# A nanobody against a helical face of a DUF3365 protein

The target, a DUF3365 domain-containing protein from a Gammaproteobacteria bacterium, presents helices on which greasy side chains lie among acids and bases. A binder has to cover the nonpolar surface without stranding the neighbouring charges away from water.

Target: MSLKRAAQLAGIAAILALSGTASAADDPRLLESRSITKFLGSRLQADLKEAISTGGPVAAINVCKDAAPHIAAELSRMSGAKVSRTSLRFRNPRNAPEAWQAVILEEFDARLKSAESTASLEHFEVAADSSARFMKAIPTGPVCLVCHGSDLAPEVRAVLDEHYPYDRARGYELGEIRGAFSINWPAPVED

Starting nanobody: QVQLQESGGGLVQAGGSLRLSCAASGSISSFNSAGWYRQAPGKEREFVATIKSNGSTLYADSVKGRFTISRDNAKNTVYLQMNSLKPEDTAVYYCAVSRIFLALLEEEYDYWGQGTQVTVSS

Predicted complex (target, then binder):
């Protein structure tokens, strides 16, 4: 009588113990991803505004060409993740999306069409191997139109045509998703 | 609760060096990020440098190559070595610490020092 009861209680306890896994919302890499993307976005926007004010719209191209990849590389080294930018309509071929990034970028476009706030368009997932992926949409703001709008100044167009002959990143309108910040997190190491 | 106190500020000629210290009232080993910010008169407080518990660092572009952040957990102290100082470096310098594994934004720092004045004359 006691042996059958003990086996049933042990089975129930084992089932309850297996159901206690933490959710993705509790993963500290989510908060770190938000911090990284906010810092990167704010610093890049400040650099772009400064460049435009001192050297005009052509100087803004150099910020995105040189400073933006440099800042992303520093944040990658600092965080231990791969920090990058990507877009379905990329100017720099290095920003072409991987298949998983393209799916999420298309989901961001669909959510935007459903009148969701662009400020909250993010995606975070934890894979079976405990690696994680994060993306944050980059909306087209007024400063973006200088290099990404429909009515580019002739000197901007000339520089873009010279450096980016396969450019796909023109004709954006305010509020469109220009691309996303993307972060690949490795699985946590045991410590 | 931790209190932070900066020291080592002062008046220095352009091209000179200063070393700022930030002494904590308690252990800083549990703070995963430590950083320095500065505020010039009439300007917003701005990022200078941050250091993680694993020794990784990040610097503002305006100070990179001239400033070095470090931490000594045994002494509960954070340092900022400032070389090749320029008049543009004149500001009140604040240290801060955070329990967040990677703190990059001003609002992510839990405790702040009172600040120390650095003045660089031309």
């Amino acid at each position: 009588m006691s042996l059958k009861r003990a086996a049933q209680l042990a089975g129930i306890a084992a089932i309850l113990a297996l159901s206690g896994t933490a959710s993705a919302a509790d993963d500290p890499r989510l908060l770190e991803s938000r911090s990284i993307t906010k810092f990167l976005g704010s610093r890049l926007q400040a650099d772009l505004k400064e460049a435009i004010s001192t050297g005009g719209p052509v100087a803004a191209i150099n910020v995105c060409k040189d400073a933006a990849p440099h800042i992303a590389a520093e944040l990658s080294r600092m965080s231990g993740a791969k920090v990058s930018r990507t877009s379905l309509r990329f100017r720099n071929p290095r920003n072409a999306p991987e298949a998983w990034q393209a799916v999420i970028l298309e989901e961001f476009d669909a959510r935007l069409k459903s009148a969701e706030s662009t400020a909250s368009l993010e995606h975070f997932e934890v894979a079976a191997d405990s690696s994680a992926r994060f993306m944050k949409a980059i909306p087209t703001g007024p400063v973006c139109l200088v290099c990404h709008g429909s009515d580019l100044a002739p000197e901007v167009r000339a520089v873009l045509d010279e450096h980016y002959p396969y450019d796909r990143a023109r004709g954006y309108e305010l509020g469109e998703i220009r691309g996303a910040f993307s972060i690949n997190w490795p699985a946590p190491v045991e410590d | 609760q931790v209190q932070l106190q900066e020291s080592g500020g002062g008046l220095v000629q352009a091209g000179g060096s200063l070393r700022l210290s930030c002494a904590a009232s308690g252990s800083i080993s549990s703070f995963n990020s430590a950083g320095w910010y500065r505020q010039a008169p009439g300007k917003e407080r701005e990022f200078v440098a941050t250091i993680k518990s694993n020794g990784s660092t990040l610097y503002a572009d305006s100070v990179k190559g001239r400033f070095t952040i470090s931490r000594d957990n045994a002494k509960n102290t954070v340092y900022l070595q400032m070389n090749s100082l320029k008049p543009e470096d004149t500001a009140v310098y604040y240290c801060a610490v955070s329990r967040i594994f990677l703190a990059l934004l001003e609002e992510e720092y839990d405790y702040w020092g009172q600040g120390t004045q650095v003045t660089v004359s031309s």

Numbering runs sequentially along each chain, with no antibody scheme. All structures and binding outcomes here are computed, not measured. Substitutions are always in the binder, and the residues they contact belong to the target.

## The CDR loops along the helices

The first candidate changes serine 56 to valine and phenylalanine 101 to leucine, where the originals lie against Met78 and Glu32, respectively. The pair is predicted to hurt binding. Both replacements keep those contacts, but the binder's Leu102 loses its side-on contact with Glu32, and neither substitution can be singled out.

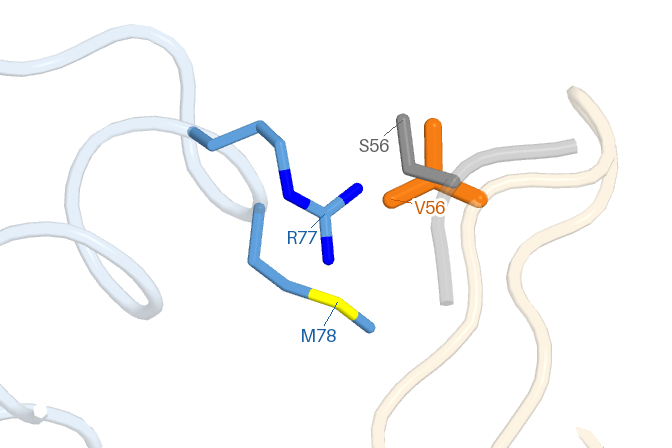
Serine 56 to valine near target Arg77 and Met78, with the old side chain gray, the new one orange and the target blue. Each close-up shows one of several predicted models, with close polar atoms joined by dashes; the text goes by what most predictions agree on, which may be fewer bonds.

Next come phenylalanine 101 to tryptophan, at the Glu32 contact, and leucine 104 to valine, at a contact with Ile36 and Phe39. In this binder, they sharply reduce predicted binding. No reliable complex emerges; tryptophan may be too bulky, or valine too short.

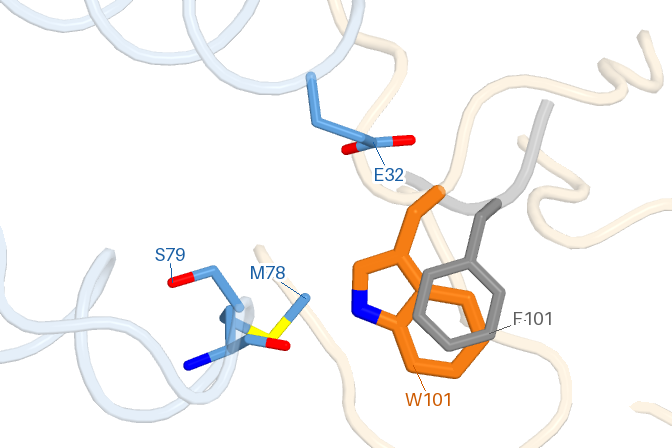
Phenylalanine 101 to tryptophan, with target Glu32, Met78 and Ser79.

Leucine 102 to histidine is paired with glutamate 107 to tyrosine. The leucine touches Glu32, Ile36, Met78 and Ser79, and its backbone hydrogen-bonds to Glu32; the glutamate forms a salt bridge with Lys38. For this variant, expected binding strength shrinks greatly. Its placement is uncertain, but polarity at a greasy contact and a lost charge pair are plausible costs.

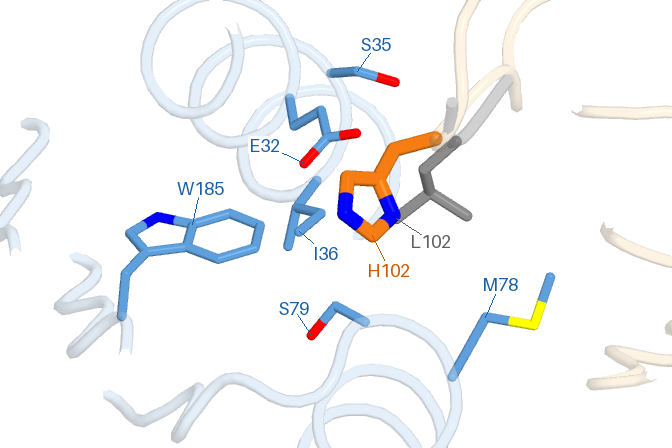
Leucine 102 to histidine, overlaid on the earlier pose near target Glu32, Ile36 and Met78.

Another candidate combines leucine 102 to histidine with leucine 104 to threonine, altering both residues that touch Ile36. Computationally, it binds far less favorably than the running best, still the starting design. Again there is no trustworthy pose, perhaps because polar groups cover this patch poorly.

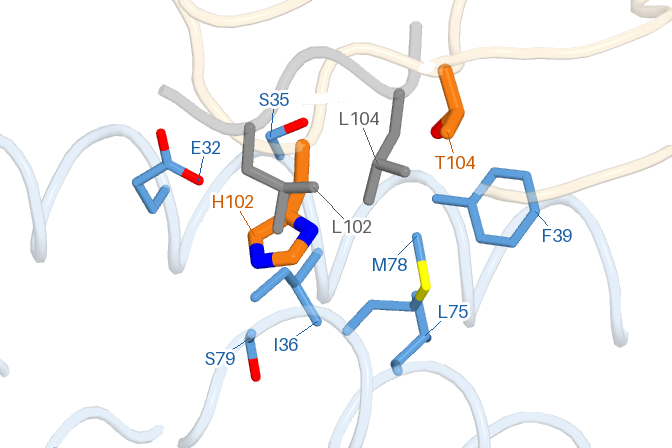
Leucine 102 to histidine and leucine 104 to threonine, with target Ile36, Phe39 and Met78.

## Around Met78 and Phe39

Consider threonine 57 to proline with leucine 58 to glycine. The threonine grazes Met78, while the leucine rests on Phe39 and Glu74. The pair is predicted to hurt binding badly, and the arrangement is unresolved. Glycine removes the leucine's contact surface, and proline could distort the backbone.

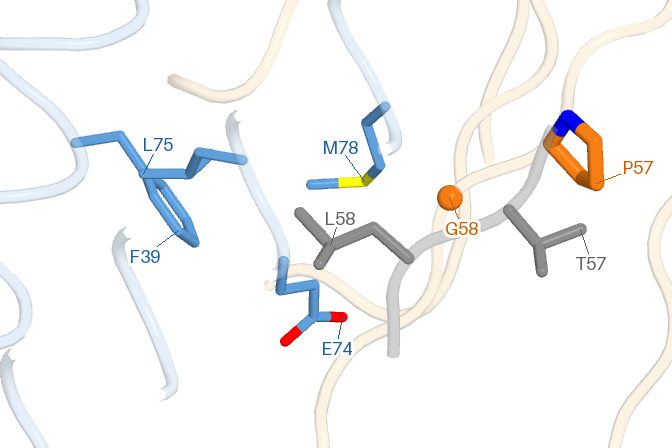
Threonine 57 to proline and leucine 58 to glycine, with target Phe39, Glu74 and Met78.

Threonine 57 to phenylalanine, at the edge of Met78, comes with leucine 105 to tyrosine, where the leucine lies against Lys38 and Phe39. Together they greatly reduce modelled binding. With no dependable structure, crowding by either ring is only a guess.

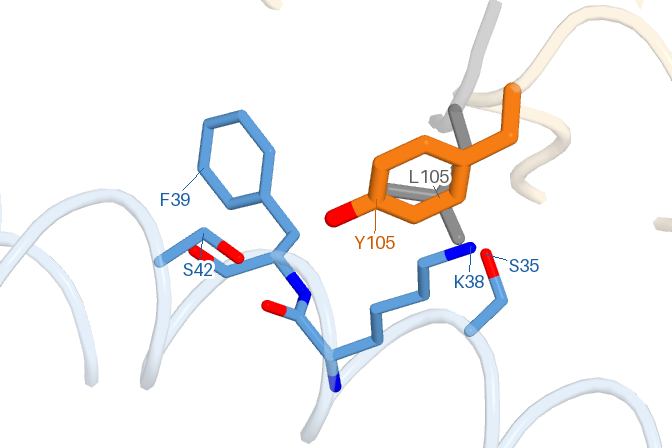
Leucine 105 to tyrosine, with target Ser35, Lys38 and Phe39.

Now serine 56 to lysine alters a Met78 contact, and glutamate 108 to aspartate shortens an acid hydrogen-bonded to Ser35. Predicted binding strength grows, and this becomes the running best. Lys56 keeps Met78 and hydrogen-bonds to the Arg77 backbone, while Asp108 retains Ser35. The binder's Thr57 also bonds to Arg77 through backbone, Leu104 reaches Leu75, and Leu105 reaches Ser35. The interface seems to seat more closely, though the credit cannot be divided.

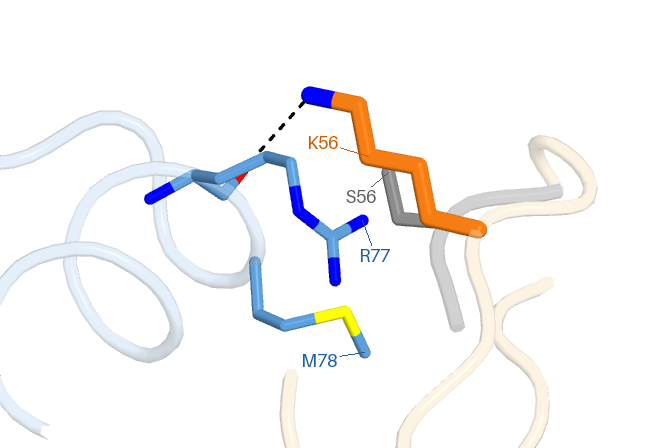
Serine 56 to lysine, with target Arg77 and Met78.

Leucine 58 to asparagine changes a residue now touching Phe39, Glu74 and Met78. Computationally, this binder compares unfavorably with the running best. Asn58 finds no stable partner and the pose shifts. CDR3 gains some contacts, but the binder's Phe47 leaves Phe39 and its Lys52 leaves Met78, suggesting that the nonpolar leucine anchors this side.

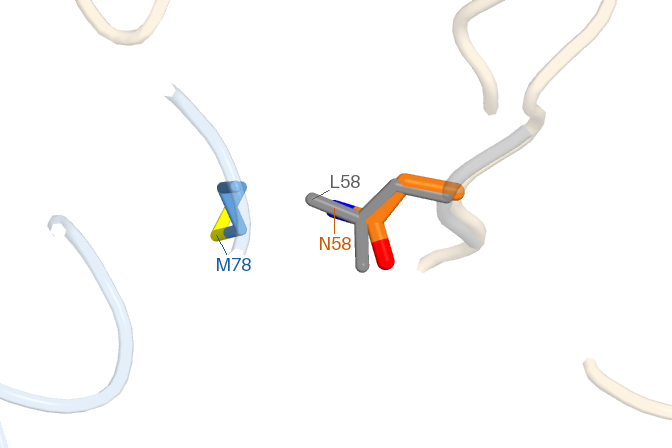
Leucine 58 to asparagine near target Met78, with the earlier binder overlaid on the candidate's pose.

Take lysine 56 to tryptophan with leucine 105 to serine. The lysine engages Arg77 and Met78; the leucine touches Ser35, Lys38 and Phe39. The prediction is much weaker binding, without a credible pose. Losing either the lysine's hydrogen bond or the leucine's nonpolar bulk could explain it.

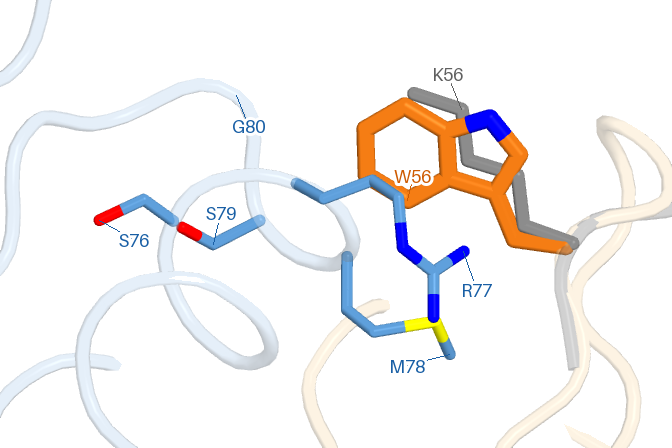
Lysine 56 to tryptophan, overlaid on the earlier pose near target Arg77, Met78 and Ser79.

Threonine 50 to tyrosine and threonine 57 to isoleucine replace residues that brush Met78 and bond through backbone to Arg77, respectively. In this binder, they cut expected binding severely. No placement is convincing, and there may simply be little room for larger side chains here.

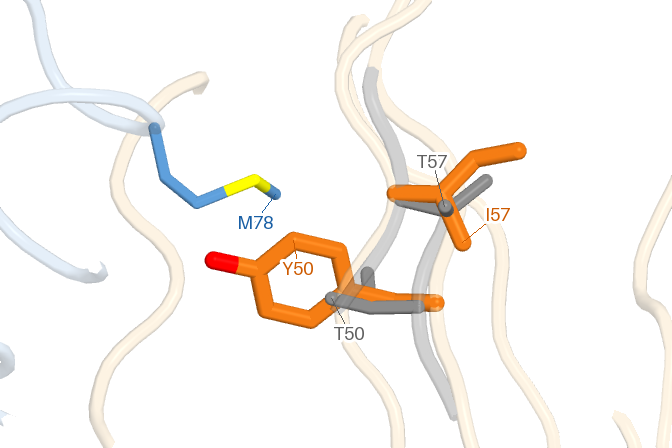
Threonine 50 to tyrosine and threonine 57 to isoleucine, overlaid on the earlier pose near target Met78.

## CDR3 along the Ser35 helix

Phenylalanine 101 to proline, at the Glu32 contact, accompanies glutamate 106 to proline, where the glutamate has no lasting partner. Modelled binding strength grows, and both prolines are carried forward. Pro101 still meets Glu32, and Pro106 stays free of steady contact. The contacts do not explain the gain, though proline may stiffen the loop in a useful shape.

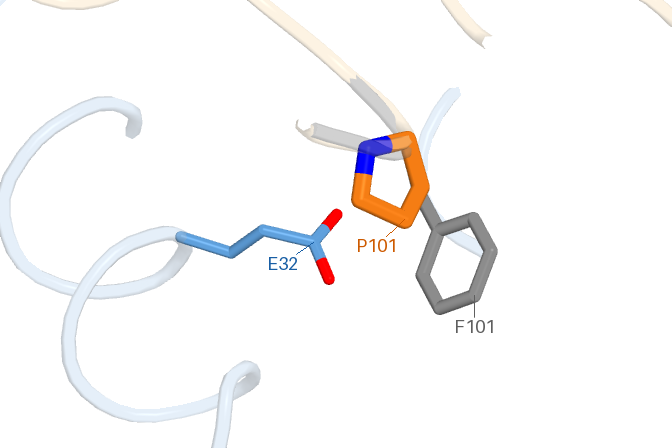
Phenylalanine 101 to proline, with target Glu32.

Isoleucine 100 to arginine replaces another residue lying against Glu32. Computationally, this candidate binds more favorably than the running best and takes its place. Arg100 leans on Leu31 and hydrogen-bonds to Ser35, although the binder's Leu102 lets go of Ile36. Arginine probably suits this mixed surface by offering both an aliphatic stem and a hydrogen-bonding tip.

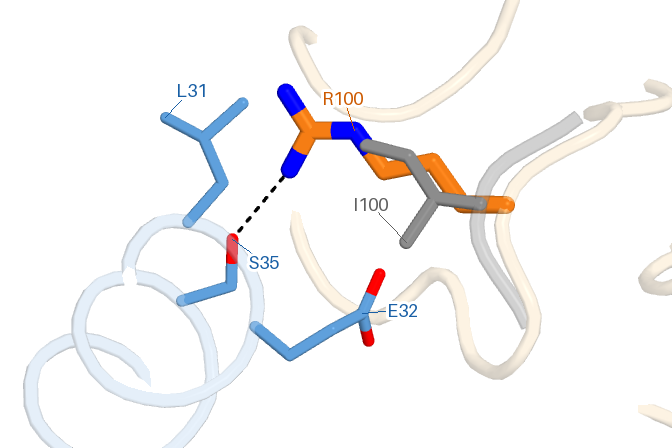
Isoleucine 100 to arginine, with target Leu31, Glu32 and Ser35.

Let's turn to leucine 104 to glutamine with aspartate 108 to threonine. The leucine touches Ile36, Phe39 and Leu75, and the aspartate bonds to Ser35. The pair is predicted to hurt binding greatly, leaving no reliable pose. An amide among nonpolar neighbours is one likely liability, and losing the carboxylate is another.

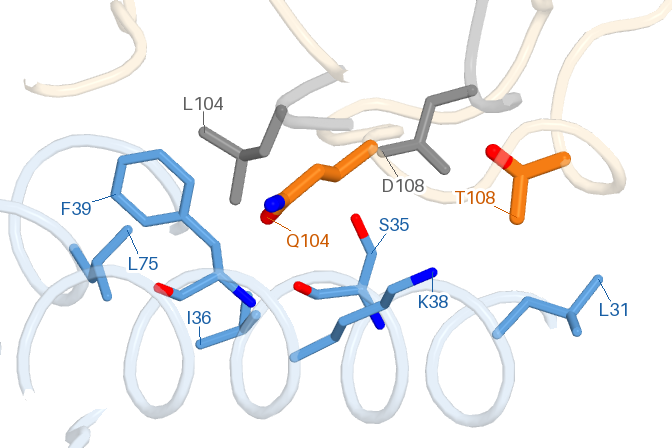
Leucine 104 to glutamine and aspartate 108 to threonine, with target Ser35, Ile36, Phe39 and Leu75.

Leucine 104 to isoleucine changes only the branching at that same nonpolar patch. It reduces predicted binding. Ile104 keeps Ile36 and Phe39 but trades Leu75 for Ser35; the binder's Leu102 regains Ile36, while its Lys56 slips off Met78. Shape apparently matters here as well as greasiness.

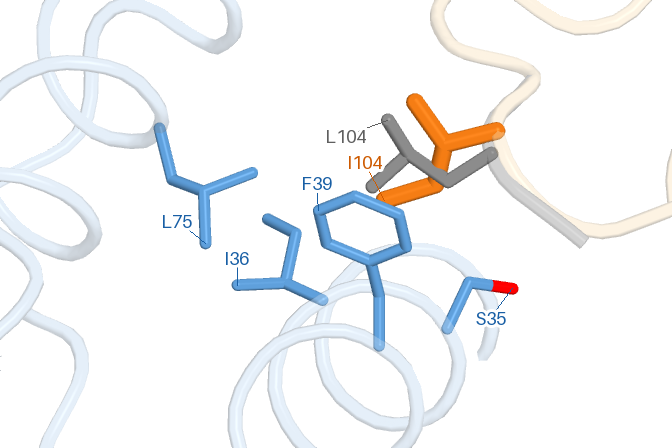
Leucine 104 to isoleucine, with target Ser35, Ile36, Phe39 and Leu75.

## The Met78 and Ser35 sides of the site

Threonine 50 to arginine and tyrosine 59 to tryptophan enlarge residues that only skim Met78 and Arg43, respectively. Expected binding strength shrinks markedly. Arg50 still only skims Met78, and Trp59 holds nothing steadily. The binder's Leu102 regains Ile36, but its Phe47 loses Phe39 and its Lys52 loses Met78, so the added bulk may displace useful neighbours.

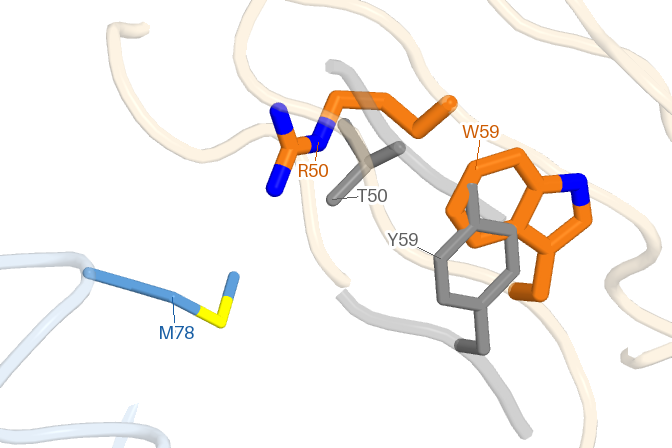
Threonine 50 to arginine and tyrosine 59 to tryptophan, with target Met78.

Arginine 100 to lysine, at the Leu31 and Ser35 contacts, joins leucine 105 to alanine, at Ser35, Lys38 and Phe39. Computationally, this binder falls far below the running best. Lys100 has no stable contact, and Ala105 just reaches Lys38. The binder's Pro101 picks up Pro28 and Leu31, its Lys52 pairs with Glu32, and the CDR2 hydrogen bonds to Arg77 and Met78 vanish. Weaker CDR3 anchoring may let the whole nanobody slide.

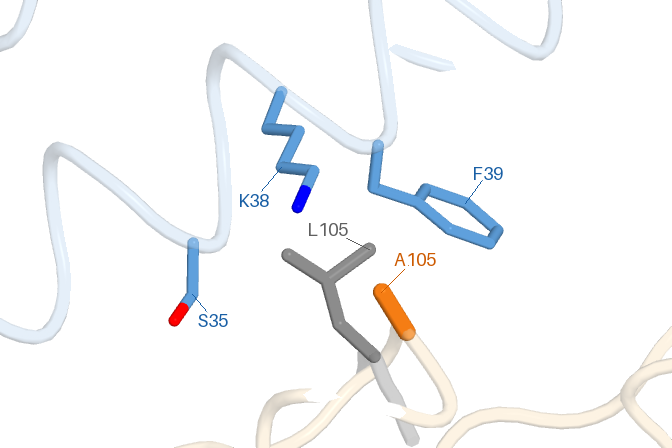
Leucine 105 to alanine, with target Ser35, Lys38 and Phe39.

Consider threonine 50 to glycine, beside Met78, with aspartate 108 to tyrosine, at the Ser35 hydrogen bond. They are predicted to hurt binding heavily. Gly50 makes no steady contact, and Tyr108 lies against Ser35 and Lys38 without the bond. The binder's Lys52 again turns to Glu32, the same CDR2 bonds disappear, and its Lys64 approaches the like-charged Arg77. The new contacts seem a poor exchange.

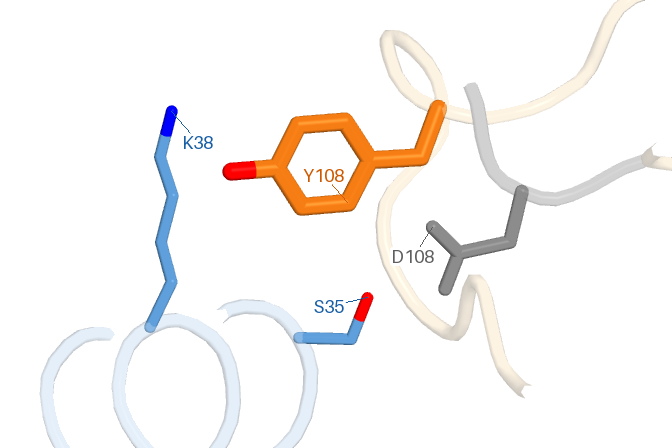
Aspartate 108 to tyrosine, with target Ser35 and Lys38.

## What the target wants

The best design overall carries Lys56, Arg100, Pro101, Pro106 and Asp108. It is predicted to bind far better than the start, with a confidently modelled interface.

Final nanobody: QVQLQESGGGLVQAGGSLRLSCAASGSISSFNSAGWYRQAPGKEREFVATIKSNGKTLYADSVKGRFTISRDNAKNTVYLQMNSLKPEDTAVYYCAVSRRPLALLPEDYDYWGQGTQVTVSS

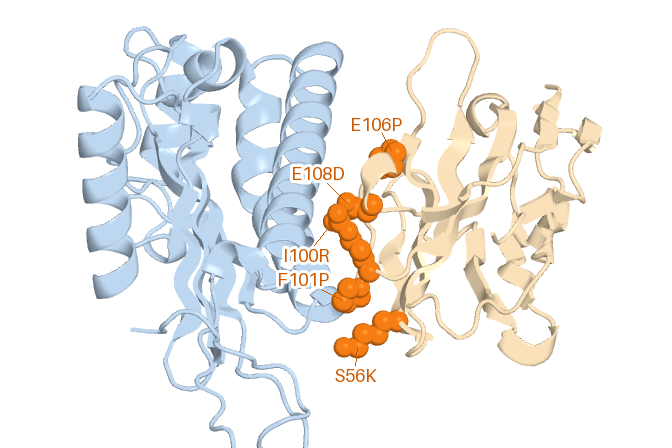
The final complex, with the target pale blue, the binder pale orange and the substituted side chains as orange spheres.

The predictions favor a nonpolar centre, with binder leucines 58, 102, 104 and 105 and Phe47 covering the target's surface around Phe39 and Met78. The evidence is cleanest at 58 and 104, where single substitutions lose ground.

Around that centre, they favor polar partners. The binder's Lys52, Lys56 and Thr57 hydrogen-bond to the target at Arg77 and Met78, while its Arg100 and Asp108 bond to Ser35. Binder Asp61, Lys64 and Glu107 form salt bridges with target Arg43, Glu74 and Lys38, respectively, although Asp61 also sits near the acidic Asp47 and Glu74. Prolines at 101 and 106 are favored as a pair.

The predictions argue against making the leucines smaller or polar, and against rebranching Leu104. Replacing Thr50 or Thr57 also looks risky, though those substitutions only ever appear alongside others.